Researcher: The target is the transcriptional regulatory protein YycF from Cecembia lonarensis.

Target sequence: MEGWGSPTLFERLITIEYLMKKVLLIEDDELILKMVEFKLSKEGYQVYIARDGDSGVRAIHELRPDLVITDLMMPFKSGLEVTYLVKKEYPDLPIIVLSALGEEESSVQKAFQLGASDFVAKPFNPNELLLRIKRLI

Starting minibinder: EEEEEEDEDDKEKKKKKLKKMIEKLIEYLEASNDDDDLDDFLAIVVKELLDDFGMGIDEIIEALEKFLPKKAKKLFKRIIKKLKKKDK

Modelled complex:
Amino acid sequence: MEGWGSPTLFERLITIEYLMKKVLLIEDDELILKMVEFKLSKEGYQVYIARDGDSGVRAIHELRPDLVITDLMMPFKSGLEVTYLVKKEYPDLPIIVLSALGEEESSVQKAFQLGASDFVAKPFNPNELLLRIKRLI
Amino acid sequence: EEEEEEDEDDKEKKKKKLKKMIEKLIEYLEASNDDDDLDDFLAIVVKELLDDFGMGIDEIIEALEKFLPKKAKKLFKRIIKKLKKKDK
């Protein structure tokens, strides 16, 4: 026999967090971090932040996010190296690469060759980034 | 005759950093058209800048008006209005 009525507010909050898609953002720029975290959190995503490629890769292993967004130019490990390592171990994990103005086409080409799912140039429209995320997860 | 505000170089570094953040904020404001979510975001960012740099709201207003073209001033006014409500 099924027991009874609705779960507590606490139980409902835990269930909602468990069902939320997890997005890892690997970026060291404070404005971009705050903007993307705000926009995605408001849309129901669980956003995690890493500020360099090394901590980003560790976070991928620990969190197993549903999507990775990585800056191309980062200290220690570049976004190309992150893409390579992630696609080697997690071929189905989508990755969006962010590129600053002035970063060249050869790096964009290489990111797609390594398996990047999409590429977004800075400065970007946060609503456009959100649409690209929704197509991937 | 002691100076309590010791670091003229630190104040200048703070101003430079603030200017760079404002310039980038303007770039993203221009990349994002009319967006109520962006207005809320910008108010939060400006509040955090006030906290991080120990600067008053009037200093932020002055810097933003210096950078914004006429077409962006309406959006700027909306953001400042939201910031003043949150600062209370």

Modeller: All structures and effects on binding described here are computed predictions, not laboratory measurements.

Researcher: What does Y28M do in the binder's first helix?

Modeller: Predicted affinity falls sharply. Tyr28 rests against the target's Ile32, Met35, Pro123 and Phe124, whereas with methionine no reliable complex emerges. A flexible chain probably cannot cover this nonpolar patch as a broad ring does.

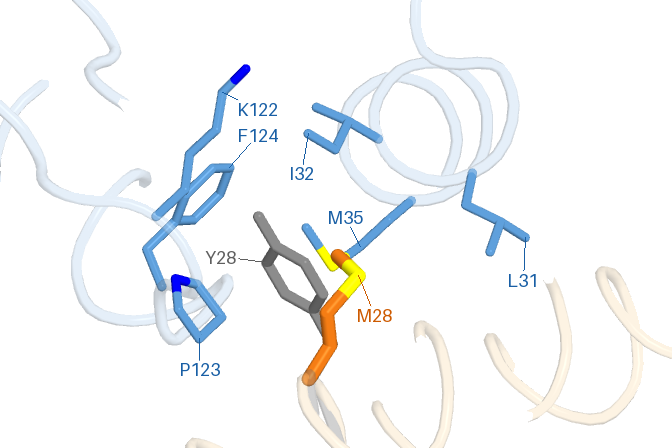
Y28M near target Ile32, Met35, Pro123 and Phe124, with the old side chain gray, the new one orange and target residues blue. Dashes in these pictures mark polar contacts in a single prediction; only those that persist from model to model count as bonds in the text.

Researcher: And Y28V?

Modeller: It is predicted to bind far worse than the parent. The binder's placement becomes uncertain; valine is hydrophobic, but presumably too short to span the tyrosine's partners.

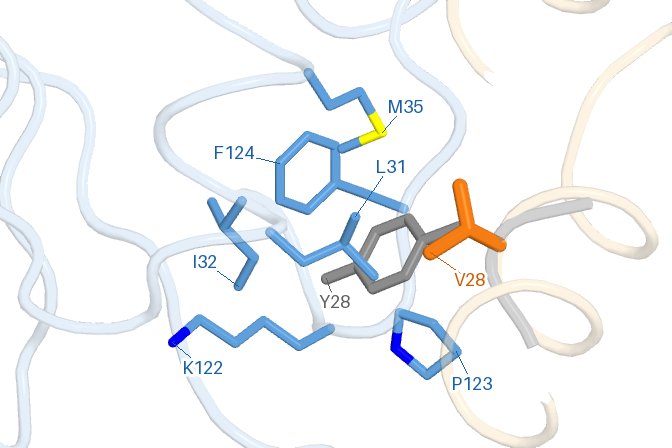
Y28V beside target Ile32, Met35, Pro123 and Phe124.

Researcher: What about Y28S?

Modeller: Predicted affinity is much lower, again without a dependable pose. Serine offers a hydroxyl but no ring, suggesting that the hydroxyl alone is insufficient.

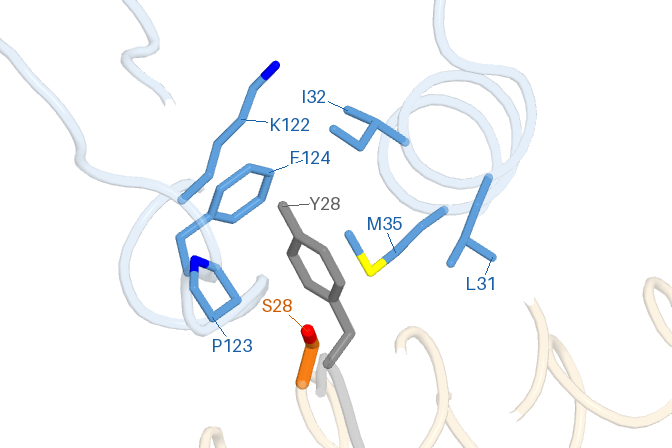
Y28S, laid onto the parent's pose, near target Met35 and Phe124.

Researcher: Suppose Y28R comes with D35E, in the second helix?

Modeller: The pair is predicted to be very damaging, and the starting design remains the parent. No convincing complex forms. Arginine brings charge to a nonpolar patch, while glutamate lengthens a side chain that hydrogen-bonds to target Asn127; their effects cannot be separated.

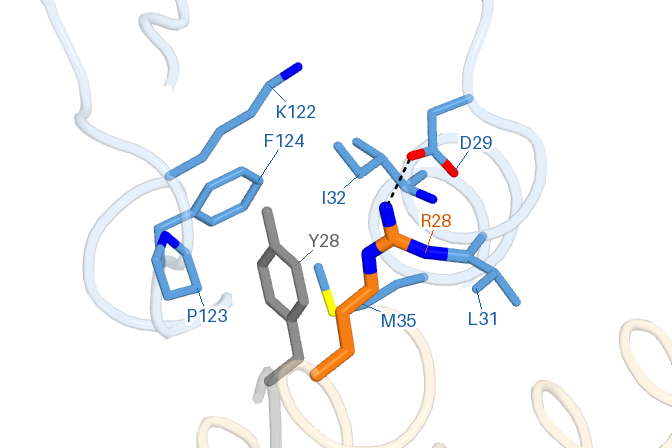
Y28R near target Asp29, Met35 and Phe124.

Researcher: How does L25A, in the first helix, fare?

Modeller: Predicted affinity rises, making this the new parent. Both leucine and alanine only graze target Leu31, but the binder repositions. Its Asn33 gains a hydrogen bond to target Asn125, and its Asp37 engages target Lys39 and Asn127, while its Ala31 and Phe41 lose some packing. Removing bulk may permit this different seating.

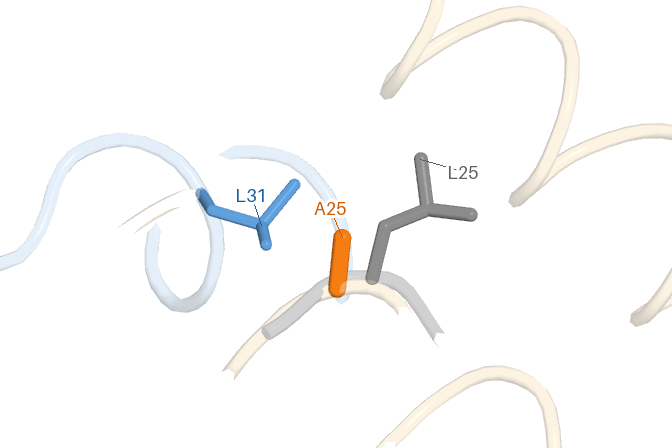
L25A beside target Leu31.

Researcher: The next step is I44L, in the second helix.

Modeller: This is expected to be a much weaker binder. Ile44 touches target Lys34 and Phe38; leucine keeps only Phe38. The binder also loses Asn33's hydrogen bond and the salt bridge from its Asp52 to target Lys34. Side-chain shape apparently matters, even at equal size.

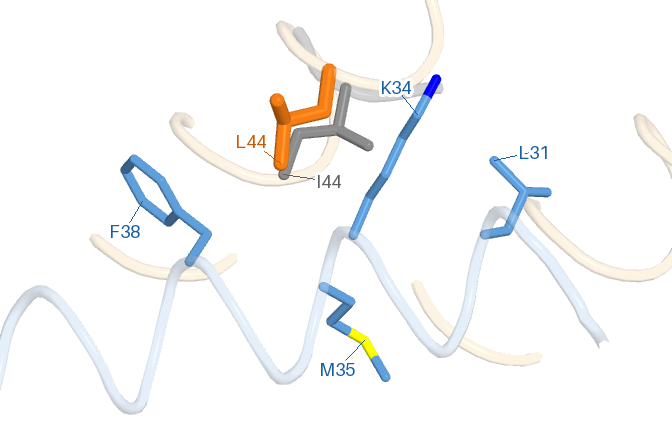
I44L near target Lys34 and Phe38.

Researcher: What happens with D36P?

Modeller: Predicted affinity is lower. Asp36 brushes target Lys42, while proline makes no lasting contact. The pose moves, sacrificing the Asn33 and Asp37 contacts gained earlier, perhaps because proline constrains the second helix's backbone.

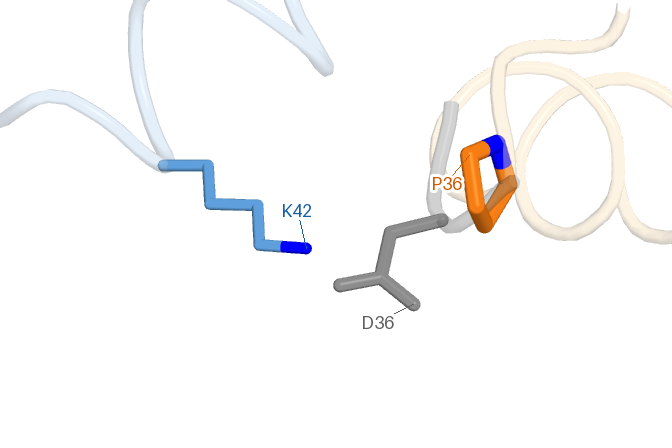
D36P near target Lys42.

Researcher: Take E6L, F41V and E48I together.

Modeller: They are predicted to be tolerated, without a gain, so the parent stays. Position 6 makes no stable contact either way. Val41 retains target Met35 but loses Leu31. Ile48 trades a salt bridge with target Lys34 for packing against Lys34 and Leu31, so losses and gains may cancel.

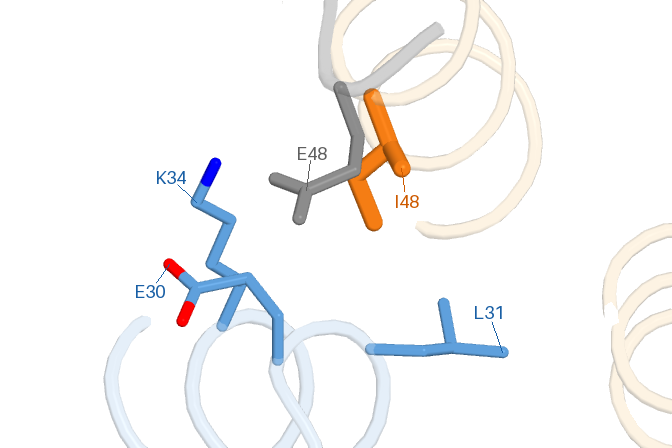
E48I near target Glu30, Leu31 and Lys34.

Researcher: And A31E with I44Y?

Modeller: Predicted affinity falls steeply, and the pose is unresolved. In the parent, Ala31's backbone hydrogen-bonds to target Asn125, and Ile44 lies against target Lys34 and Phe38. Either the added charge or the bulky ring could be responsible.

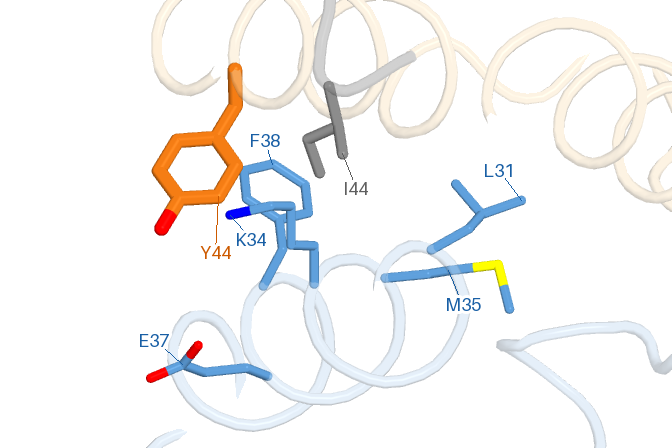
I44Y near target Lys34, Glu37 and Phe38.

Researcher: What does A25S give?

Modeller: The design is predicted to bind worse. Serine skims target Leu31 just as alanine does, though binder Asn33 loses its hydrogen bond. Local contacts explain little; serine's weaker helix preference may contribute.

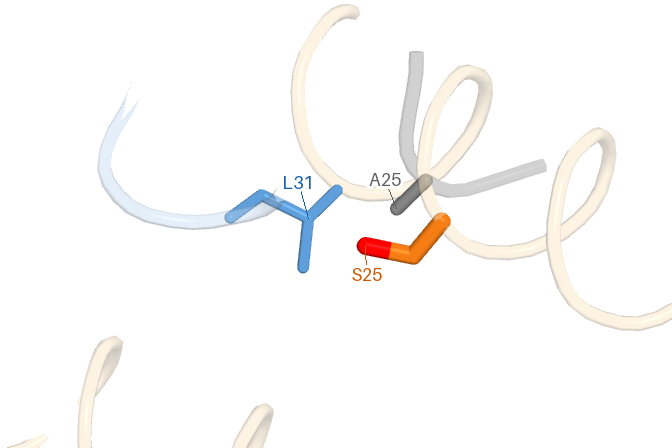
A25S beside target Leu31.

Researcher: How about D37T with F41K?

Modeller: Predicted affinity is far lower, with no trustworthy pose. Threonine cannot reproduce Asp37's salt bridge to target Lys39, and lysine puts charge where Phe41 meets target Leu31 and Met35. Either could hurt.

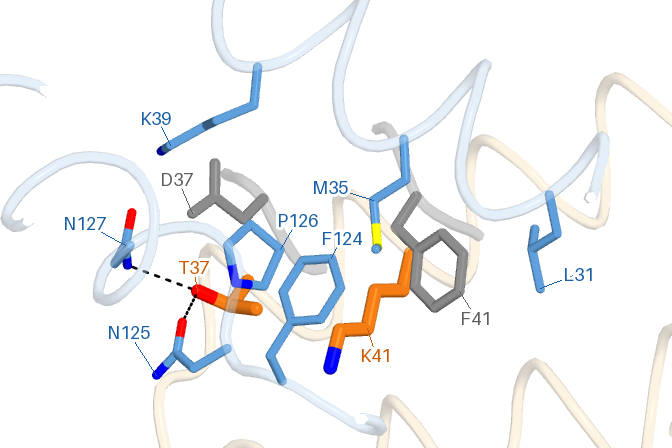
D37T and F41K near target Leu31, Met35, Lys39 and Asn127.

Researcher: Now A31L and V45M?

Modeller: The result is expected to be a weaker binder. The new leucine reaches target Pro123 and Phe124, and the methionine presses on target Leu31, which valine hardly touches. However, the binder shifts and its Asn33 and Asp37 lose contacts, so the extra bulk may cost more than it adds.

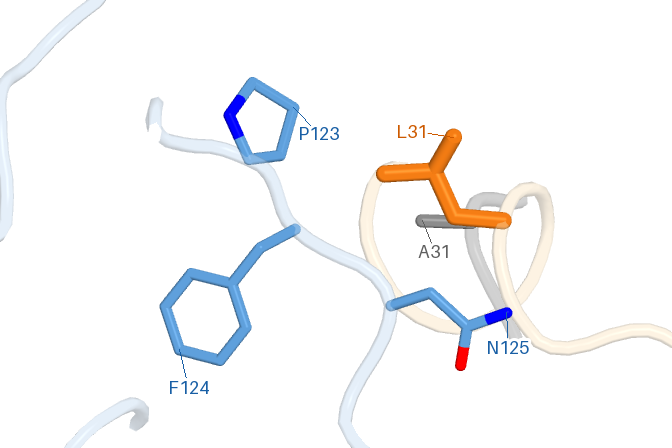
A31L near target Pro123, Phe124 and Asn125.

Researcher: What follows from A25P plus D34E?

Modeller: This combination is predicted to be severely damaging. The binder's Ala25 and Asp34 only lightly touch target Leu31 and Asn127, respectively, yet no credible complex remains. Proline disrupting the first helix is plausible, though this step does not isolate it.

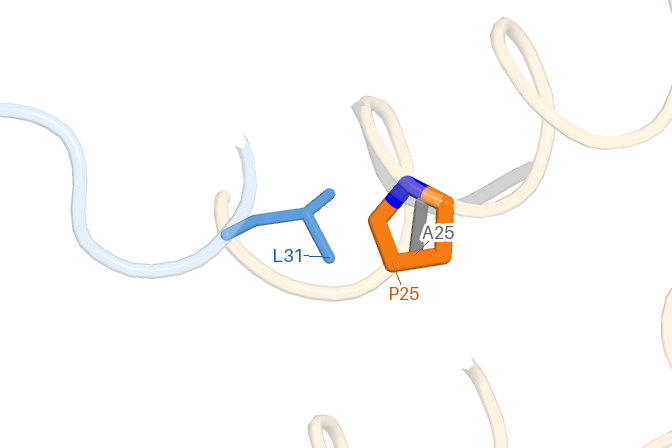
A25P beside target Leu31.

Researcher: And S32N, in the loop between the helices?

Modeller: Predicted affinity falls a long way. Serine grazes target Pro126, whereas asparagine hydrogen-bonds to target Asn125. The pose changes, and the binder's Asn33 loses that same partner while its Glu27 leaves target Pro123. The new bond seems to come at the expense of the wider fit.

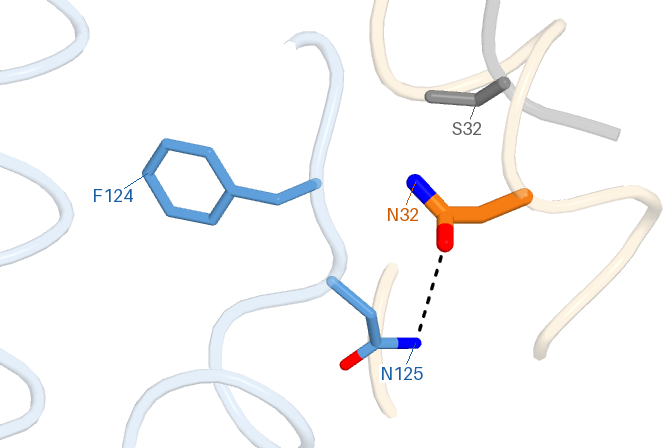
S32N near target Phe124 and Asn125, with the old binder laid onto the new pose.

Researcher: What about V45S?

Modeller: It is predicted to bind worse. Valine's light touch on target Leu31 disappears, and the binder shifts, losing hydrogen bonds from Asn33 and Asp37. Even a marginal nonpolar contact may help position this helix.

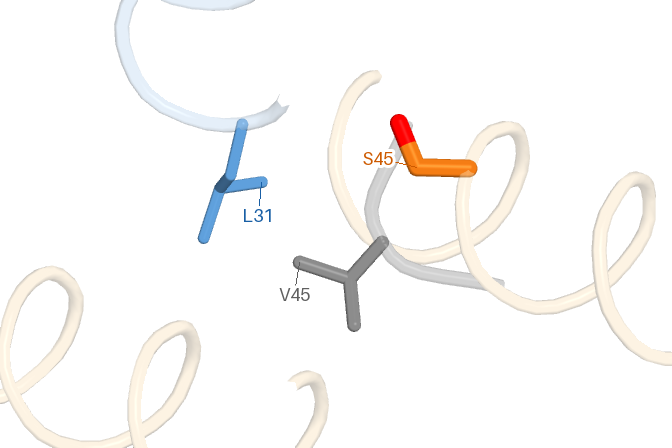
V45S near target Leu31.

Researcher: Consider Y28W, A31I and D37L.

Modeller: Predicted affinity is drastically lower, and the parent still carries only L25A. No reliable pose is found. Two larger side chains may crowd the area around target Pro123 and Phe124, while leucine removes the charge that pairs with target Lys39. None can be blamed individually.

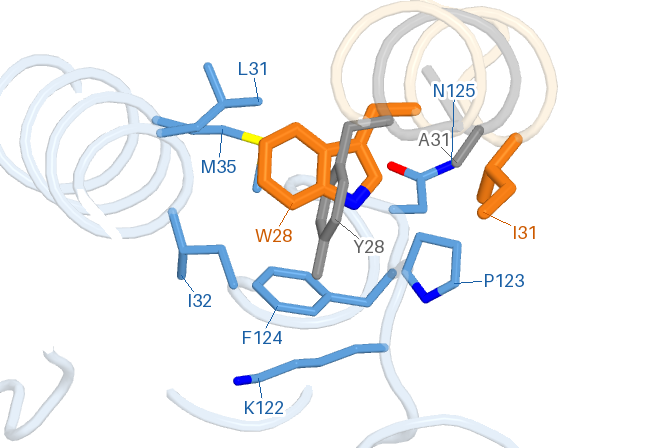
Y28W and A31I near target Met35, Pro123, Phe124 and Asn125.

Researcher: What do A31V, D34E and D40N do?

Modeller: Together they are predicted to be advantageous, and all enter the parent. Val31 adds packing against target Pro123 and Phe124 while keeping the backbone bond to Asn125. The longer Glu34 hydrogen-bonds to target Asn127. Asn40 stays against target Phe38 but gives up a salt bridge to Lys42. The gains probably outweigh that loss, though the credit cannot be divided.

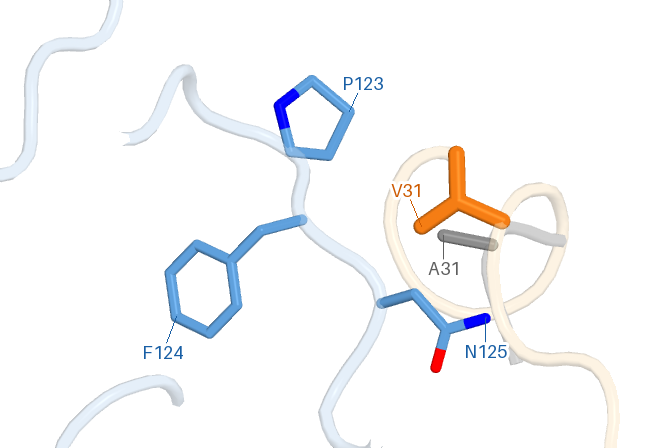
A31V near target Pro123, Phe124 and Asn125.

Researcher: And K24T with S32I?

Modeller: Predicted affinity is higher, so both are carried forward. Position 24 exchanges a salt bridge with target Asp29 for contact with target Leu31. The binder's Ile32 settles against target Pro126, which serine only brushes. Added nonpolar contact at either site could explain the gain.

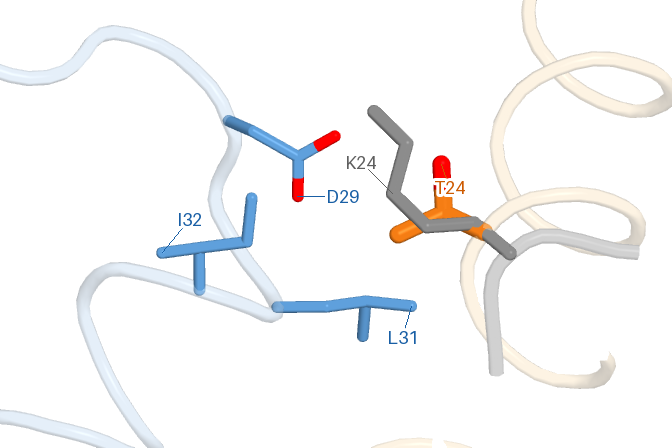
K24T near target Asp29, Leu31 and Ile32.

Researcher: What about N33D, V45T and E48I?

Modeller: Predicted affinity is essentially unchanged, and the parent is retained. Asp33 hydrogen-bonds to target Asn125, but Thr45 loosens contact with target Leu31. Ile48 removes both a likely repulsion from target Glu30 and the salt bridge to Lys34. These effects may balance.

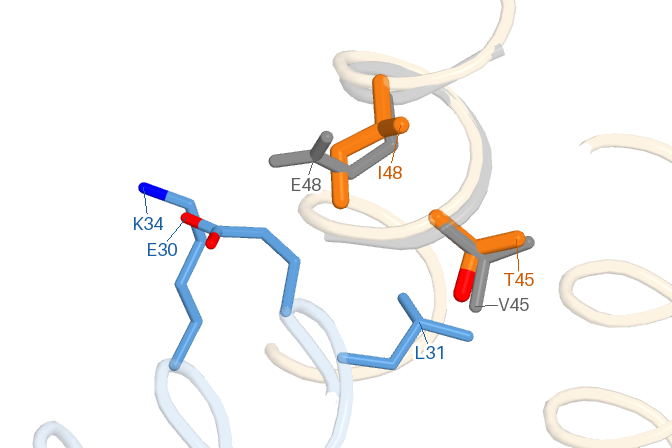
E48I and V45T near target Glu30, Leu31 and Lys34.

Researcher: Which design comes out best?

Modeller: The one carrying K24T, L25A, A31V, S32I, D34E and D40N. It is predicted to bind far better than the start, with a confidently modelled interface.

Final sequence: EEEEEEDEDDKEKKKKKLKKMIETAIEYLEVINEDDDLDNFLAIVVKELLDDFGMGIDEIIEALEKFLPKKAKKLFKRIIKKLKKKDK

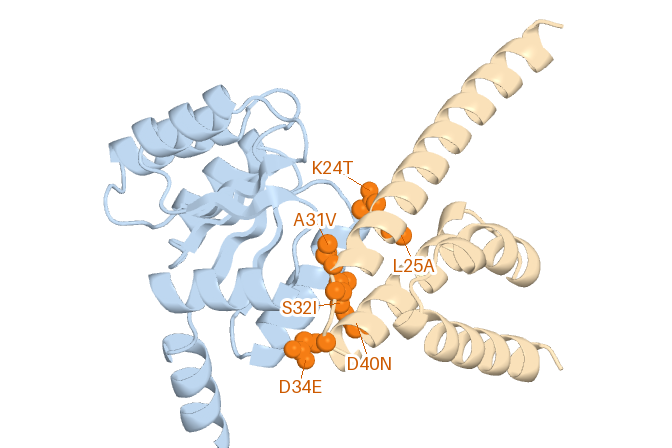
The final complex, with the target pale blue, the binder pale orange and side chains that differ from the start as orange spheres.

Researcher: So what does this target want from a binder?

Modeller: The predictions favor well-fitted nonpolar contacts bordered by charged ones. On the binder, they favor tyrosine at 28, covering target Ile32, Met35, Pro123 and Phe124, isoleucine at 44 against target Lys34, and alanine at 25. Nonpolar residues at 41 and 45 suit the area around target Leu31 and Met35, and aspartates at 36 and 37 pair with target Lys42 and Lys39. Thr24, Val31 and Ile32 add packing, though their support comes only from combined mutations. Position 48 appears to accept glutamate or isoleucine.

The predictions disfavor losing the ring at 28, leucine at 44, serine at 25 or 45, asparagine at 32 and proline at 36. They also caution against gaining one contact at the price of the overall fit.